An arginine on a β-strand, met by two aspartates and two tryptophans of the starting nanobody, was the most distinctive residue of the site on the target, UPF0248 protein D1868_05840 from Sulfolobales. No binding was measured: every structure and outcome described here came from prediction.

Target sequence: MRIRDVINRVLWSEEEKSKFILVIRDRAKGSSEIPFERIERVDNTYIYLKDTEDVIPLHRVIEIRKEGKLYWSRYAHIK

Starting nanobody sequence: EVQLQESGGGLVQAGGSLRLSCAASGSLSRYWEYGWYRQAPGKQREVVAVILDDGTTYYVDSVKGRFTISRDNAKNTVYLQMNSLKPEDTAVYYCNVKDWDDPDLDEWGKGTLVTVSS

Folding the sequences together gives this model.
Amino acid sequence: MRIRDVINRVLWSEEEKSKFILVIRDRAKGSSEIPFERIERVDNTYIYLKDTEDVIPLHRVIEIRKEGKLYWSRYAHIK
Amino acid sequence: EVQLQESGGGLVQAGGSLRLSCAASGSLSRYWEYGWYRQAPGKQREVVAVILDDGTTYYVDSVKGRFTISRDNAKNTVYLQMNSLKPEDTAVYYCNVKDWDDPDLDEWGKGTLVTVSS
Repeated sequence: MRIRDVINRVLWSEEEKSKFILVIRDRAKGSSEIPFERIERVDNTYIYLKDTEDVIPLHRVIEIRKEGKLYWSRYAHIK
Repeated sequence: EVQLQESGGGLVQAGGSLRLSCAASGSLSRYWEYGWYRQAPGKQREVVAVILDDGTTYYVDSVKGRFTISRDNAKNTVYLQMNSLKPEDTAVYYCNVKDWDDPDLDEWGKGTLVTVSS
């Protein structure tokens, strides 16, 4: 399943999305966590946030966690 | 605009070794992920190995212990050391990089053919 479709599925689960965290690569911090409640929408290239005009490229998403557990990983099929 | 040039492919007997190089025409520091992929005839392109900007590496199970990905920032080059080669490693090998800021600036090399004979 493509990362965009995974994100949209979570966004459409209004009562569940507060349990999800997006993990991205971050130049300054190594990685950063974005609560799904901050996400407004996603297209084929970017994630758009509610509280800023900044965008997050989809290709920098490395993990999605639900309640601290791994839900999706870019590298799930390699180790 | 950065370009990627793979080299080091060729014909080798099973059990042999090859070192692939991916030379970038600009600084590698603009990227956060560096990878080698391969495509065998009639198959889809698959990931072989990935190295991140922090040195973390990932390998597909079929090459783990035999292949090593590395990079040299001073030379703007990504490497794939391939040992104990098998006929099933025969494929065109591509390097790929992901730009920190803009996915449209991700790059692929043109590929280098590796043929492993039995």

Residues were numbered sequentially along each chain, not by an antibody scheme. That arginine, target Arg25, lay in a basic site with Arg27 in a loop and His59 and Arg60 in a helix. The binder's CDR3 covered these residues and reached the loop carrying target Thr45 and Tyr46, while CDR1 and CDR2 also met the target's tail at Tyr75, Ile78 and Lys79. Each mutant carried substitutions in the binder and was compared with the parent sequence, the best design up to that point.

## Mutant 1

Tyr58Leu, in CDR2, ranked better and became the parent sequence. Leucine lay against target Tyr75, Ile78 and Lys79 just as tyrosine had, and binder Val50 now reached Ile78 too. The smaller aliphatic side chain may have let this largely hydrophobic patch close more snugly.

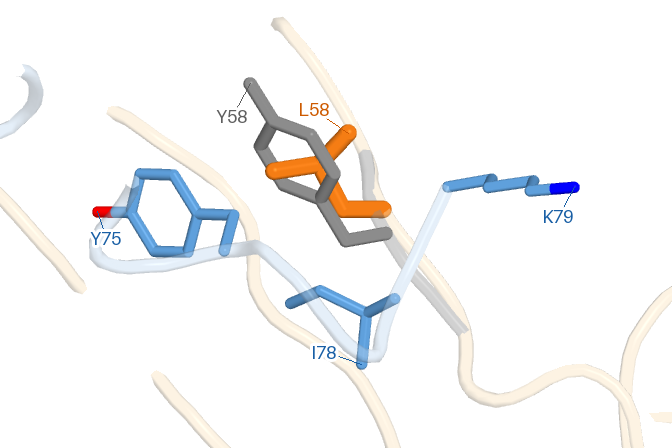
Tyr58Leu, with the old side chain in gray, the new one in orange and target Tyr75, Ile78 and Lys79 in blue. Each close-up shows one of several predicted models, with close polar atoms joined by dashes; some don't hold up in repeat predictions, and the text doesn't count them.

## Mutant 2

Tyr59Phe + Asp106His, in CDR2 and CDR3 respectively, was expected to help, and both substitutions were carried forward. Binder residue 59 kept its backbone hydrogen bond to the backbone of target Lys79, whereas His106 made no lasting contact in place of the aspartate's hydrogen bond to target His59. Binder Pro103 withdrew from target Pro57 and His59, and binder Lys98 settled against the like-charged target Arg74. These changes did not explain the gain, and neither substitution could be credited alone.

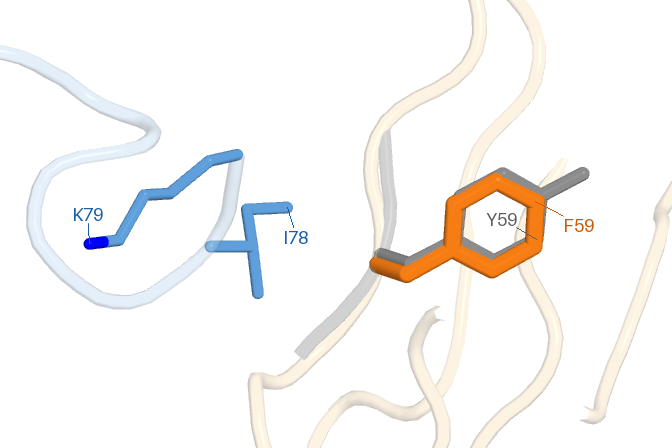
Tyr59Phe beside target Ile78 and Lys79.

## Mutant 3

Asp54Ser + Asp101Glu ranked far worse. In the parent sequence, Asp54 of CDR2 formed a salt bridge with target Arg25, and Asp101 of CDR3 another with target Arg27. With one charge removed and the other extended by a methylene group, the binder could not be placed reliably.

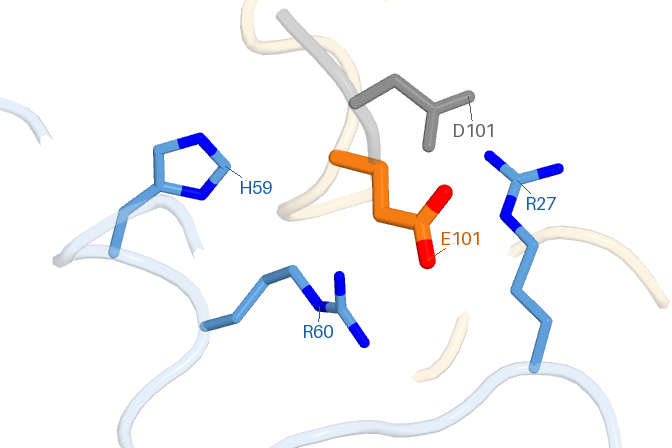
Asp101Glu with target Arg27, His59 and Arg60.

## Mutant 4

Asp54Ser alone made the binder much less likely to bind, by the model. Again no dependable complex emerged, so this substitution could account for the previous result by itself. Serine, short and neutral, presumably could not replace a carboxylate opposite target Arg25.

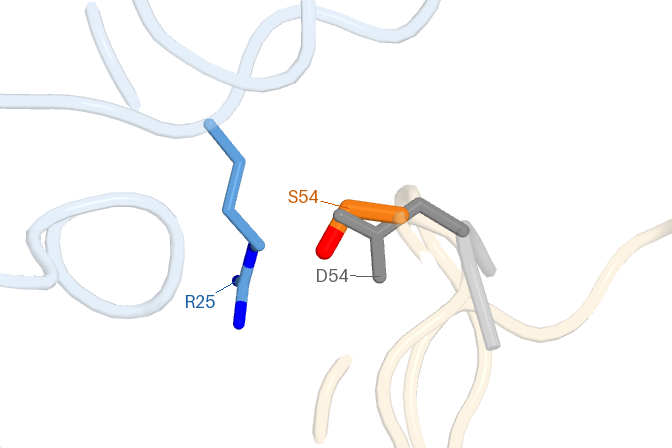
Asp54Ser and target Arg25.

## Mutant 5

Phe59Met, in CDR2, was expected to hurt considerably. The main-chain hydrogen bond to target Lys79 survived the exchange of a ring for a flexible thioether, leaving the loss unexplained by the contacts.

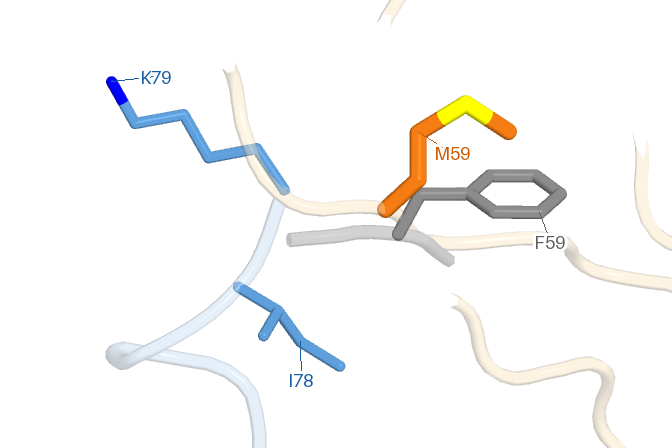
Phe59Met near target Ile78 and Lys79.

## Mutant 6

With Pro103Gly in CDR3, the design ranked better, and this mutant became the parent sequence. Proline had rested on target Thr45 and Tyr46; glycine instead hydrogen-bonded to Tyr46 through its backbone. Binder Leu52 also gained contact with target Arg25, and binder Trp100 with target Arg60. Glycine has a free amide NH and wide torsional freedom, both lacking in proline, which may have let the loop seat more closely.

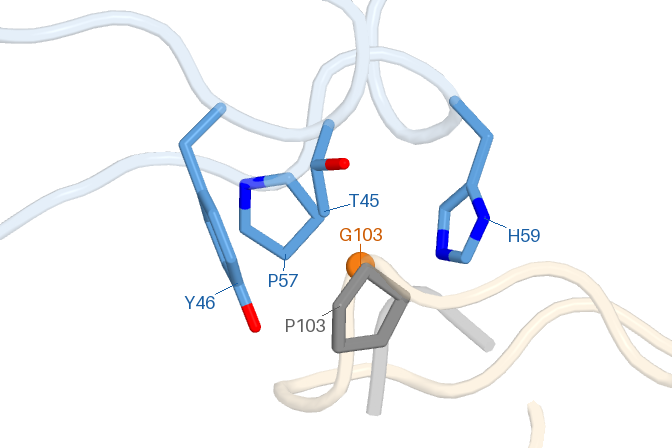
Pro103Gly with target Thr45, Tyr46, Pro57 and His59.

## Mutant 7

Phe59Leu left the ranking essentially unchanged, and phenylalanine was retained. The backbone bond to target Lys79 persisted, and the binder's framework Lys64 came to lie against that residue. An aromatic ring thus seemed dispensable here, although the contacts did not show why leucine was tolerated when methionine, in the earlier parent, was not.

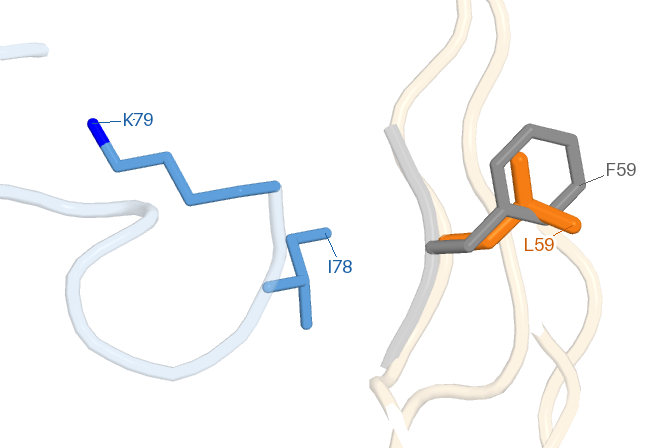
Phe59Leu alongside target Ile78 and Lys79.

## Mutant 8

Asp54Ser, now on the parent sequence containing Gly103, ranked far worse. This time a complex was modelled, in which serine only grazed target Arg25 and the salt bridge from binder Asp101 to target Arg27 was also gone. The CDR2 charge pair may therefore have helped hold CDR3 in position.

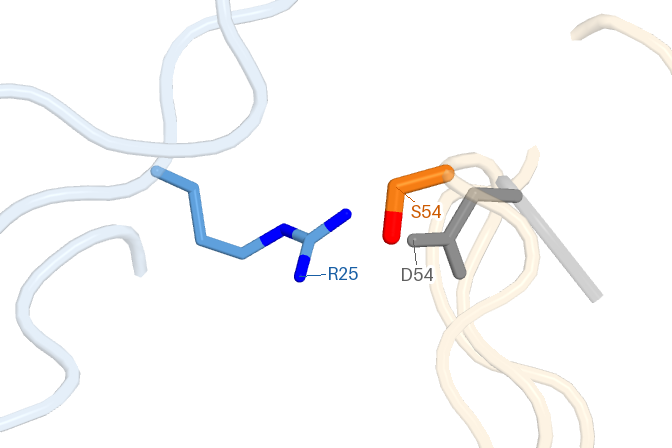
Asp54Ser opposite target Arg25.

## Mutant 9

Asp54Gln + Trp100Glu was much less likely to bind, by the model, and gave no trustworthy arrangement of the chains. Glutamine removed the charge facing target Arg25. In CDR3, Trp100 had spread over target Arg25, Asp26, Arg27 and Arg60, with a backbone hydrogen bond to the last. Glutamate matched the arginines in charge but lacked a broad flat face; the two effects could not be separated.

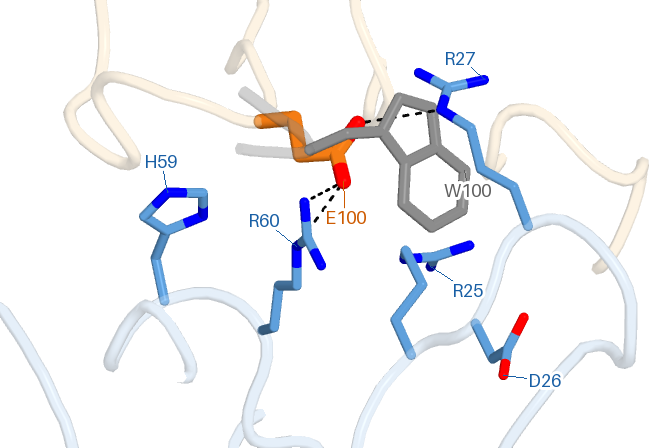
Trp100Glu among target Arg25, Asp26, Arg27, His59 and Arg60.

## Mutant 10

Gly103Leu was expected to hurt substantially. Leucine pressed against target Tyr46 and Pro57, but the backbone hydrogen bond to Tyr46 disappeared, as did the contact between binder Lys98 and target His59. The added nonpolar contact apparently did not make up for disturbing the loop.

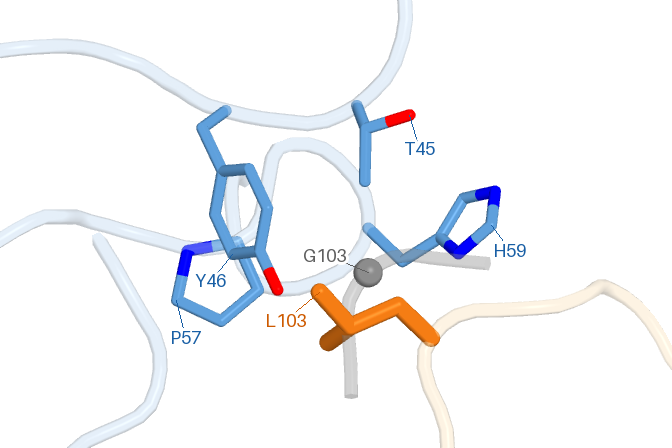
Gly103Leu beside target Thr45, Tyr46, Pro57 and His59.

## Mutant 11

Trp100Lys + Asp104His, both in CDR3, ranked much worse, and the binder's position became uncertain. Lysine put a positive charge where the indole had lain among the target's arginines, a plausible source of repulsion. Asp104 had only brushed target Thr45, Tyr46 and His59, but losing its charge may have contributed too.

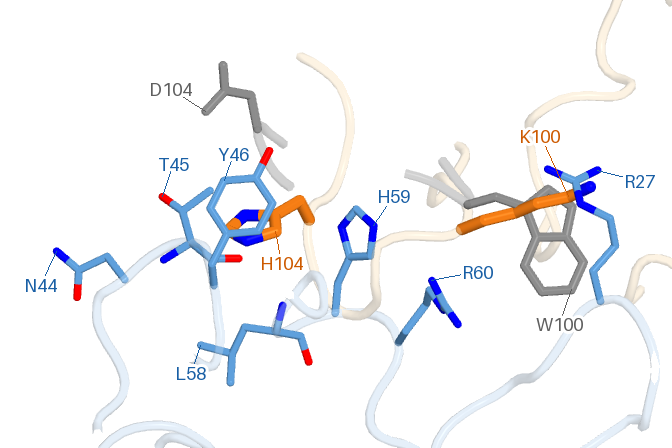
Trp100Lys + Asp104His laid onto the parent's pose, with target residues including Arg27, Tyr46, His59 and Arg60.

## Mutant 12

Phe59Tyr + Gly103Leu was expected to hurt badly. The restored tyrosine kept the backbone bond to target Lys79, while leucine lost the bond to target Tyr46 and found no stable partner. Binder Lys64 lost its hydrogen bond to the Lys79 backbone, and binder Lys98 left target Arg74. Since Gly103Leu had already been costly alone, little could be concluded about tyrosine.

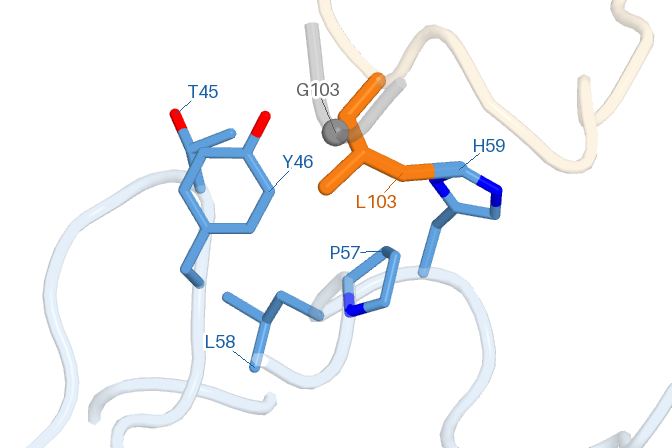
Gly103Leu with target Thr45, Tyr46, Pro57, Leu58 and His59.

## Mutant 13

By the model, Asp99Tyr in CDR3 left the binder far less likely to bind. Aspartate had hydrogen-bonded to target His59 through its backbone, which tyrosine could in principle also do, yet no reliable complex was obtained. The small acidic side chain may have supported the loop's shape or suited the basic surroundings.

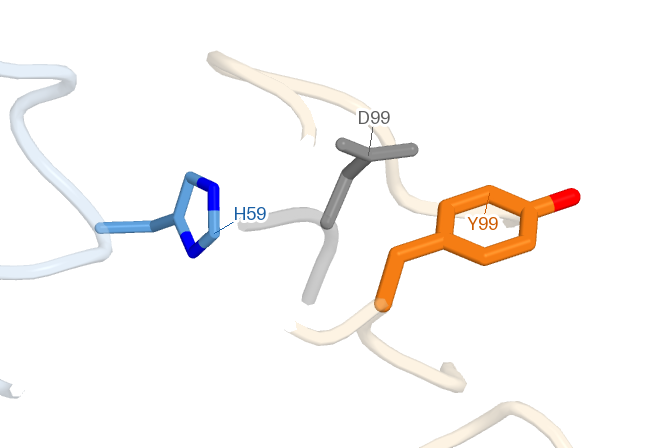
Asp99Tyr and target His59.

## Mutant 14

Leu52Asn + Gly103Ala ranked far below the parent sequence, with no convincing placement on the target. Asparagine put a polar amide where Leu52 of CDR2 had lain along target Arg25, and alanine restricted the backbone that had bonded to target Tyr46. Either could have been responsible.

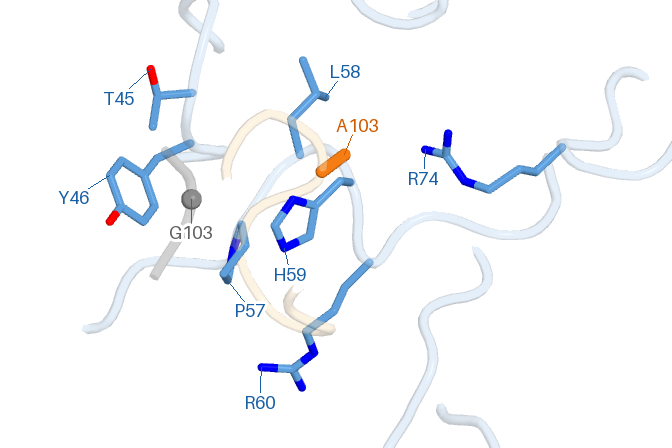
Gly103Ala laid onto the parent's pose, with target residues including Thr45, Tyr46, Pro57 and His59.

## Mutant 15

Trp32Leu, in CDR1, was expected to hurt severely. Tryptophan had spanned target Arg25, Arg60, Ile62 and Tyr75, linking the arginine cluster to the tail, and without it the docking was uncertain. Leucine was probably too small to cover this area, and it offered no aromatic face to the arginines.

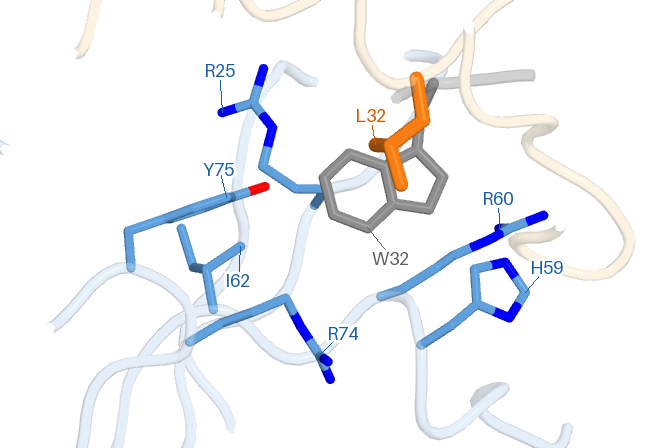
Trp32Leu amid target Arg25, His59, Arg60, Ile62, Arg74 and Tyr75.

## Mutant 16

The CDR3 pair Asp99Arg + Asp101Glu ranked far worse. The binder shifted on the target, and Arg99 made no persistent contact in place of the backbone bond to target His59. Residue 101 exchanged its salt bridge with target Arg27 for one with Arg74 and lay against target Ile3 and Leu58. Binder Trp32 moved from target Arg25, Arg60 and Ile62 to His59 and Arg74. Charge reversal beside a basic surface was a plausible cause, though neither substitution was tested alone.

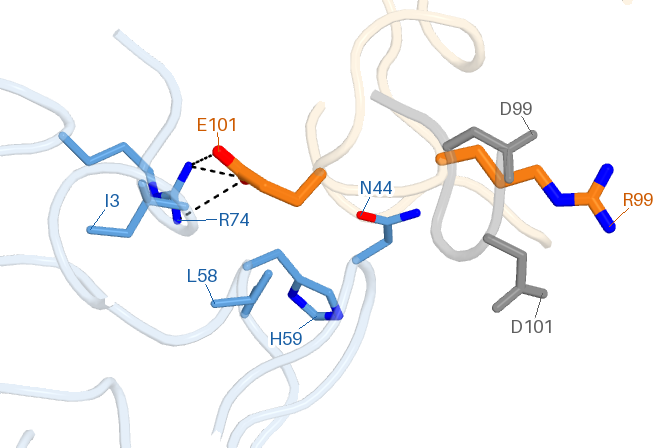
Asp99Arg + Asp101Glu, with the old binder laid onto the new pose beside target Ile3, Asn44, Leu58, His59 and Arg74.

## Mutant 17

Glu33Met, in CDR1, was much less likely to bind, by the model. Glutamate had both lain against target Tyr75 and hydrogen-bonded to it, and the mutant could not be docked with confidence. Methionine has similar reach but is a poor acceptor, suggesting that the carboxylate mattered.

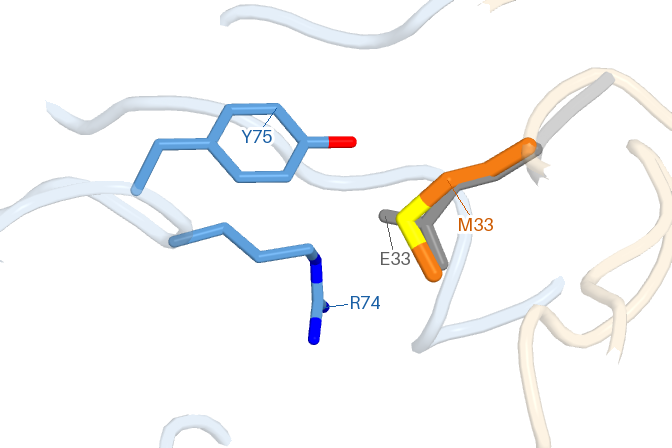
Glu33Met laid onto the parent's pose, with target Arg74 and Tyr75.

## Mutant 18

Leu52Trp, in CDR2, ranked much worse and yielded no well-defined complex. Leucine had fitted against target Arg25, which was already flanked by two binder tryptophans, so a third indole may have found too little room.

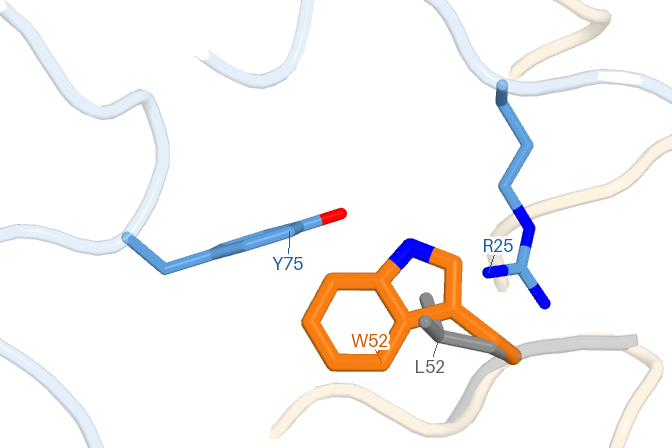
Leu52Trp laid onto the parent's pose, with target Arg25 and Tyr75.

## The resulting design

The best design was mutant 6, carrying Tyr58Leu + Tyr59Phe + Pro103Gly + Asp106His. It ranked far better than the starting nanobody, and its interface was predicted with confidence.

Final sequence: EVQLQESGGGLVQAGGSLRLSCAASGSLSRYWEYGWYRQAPGKQREVVAVILDDGTTLFVDSVKGRFTISRDNAKNTVYLQMNSLKPEDTAVYYCNVKDWDDGDLHEWGKGTLVTVSS

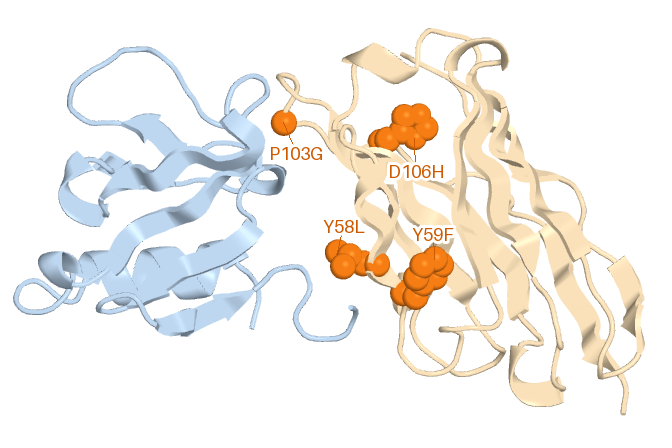
The final complex, with the target in pale blue, the binder in pale orange and side chains that differ from the start as orange spheres.

Overall, the predictions favored meeting the target's arginines with both carboxylates and aromatic faces. Binder Asp53 and Asp54 paired with target Arg25, and Asp101 with Arg27, while Trp32, Trp100 and the medium-sized Leu52 covered Arg25 and its surroundings. Single substitutions supported Asp54, Trp32 and Leu52; the case for Trp100 and Asp101 rested on contacts and double mutants, and Asp53 was never varied.

Along the target's tail, the predictions favored binder Glu33 as a hydrogen-bonding partner for Tyr75, leucine at 58 beside Val47 and Val50 against Ile78, and phenylalanine or leucine at 59, whose backbone paired with Lys79. In CDR3 they favored aspartate at 99 and glycine at 103, with main-chain hydrogen bonds to target His59 and Tyr46. They argued against removing acidic groups or adding positive charge near the arginines, shrinking Trp32, adding bulk at 52 or 103, and placing methionine at 33 or 59.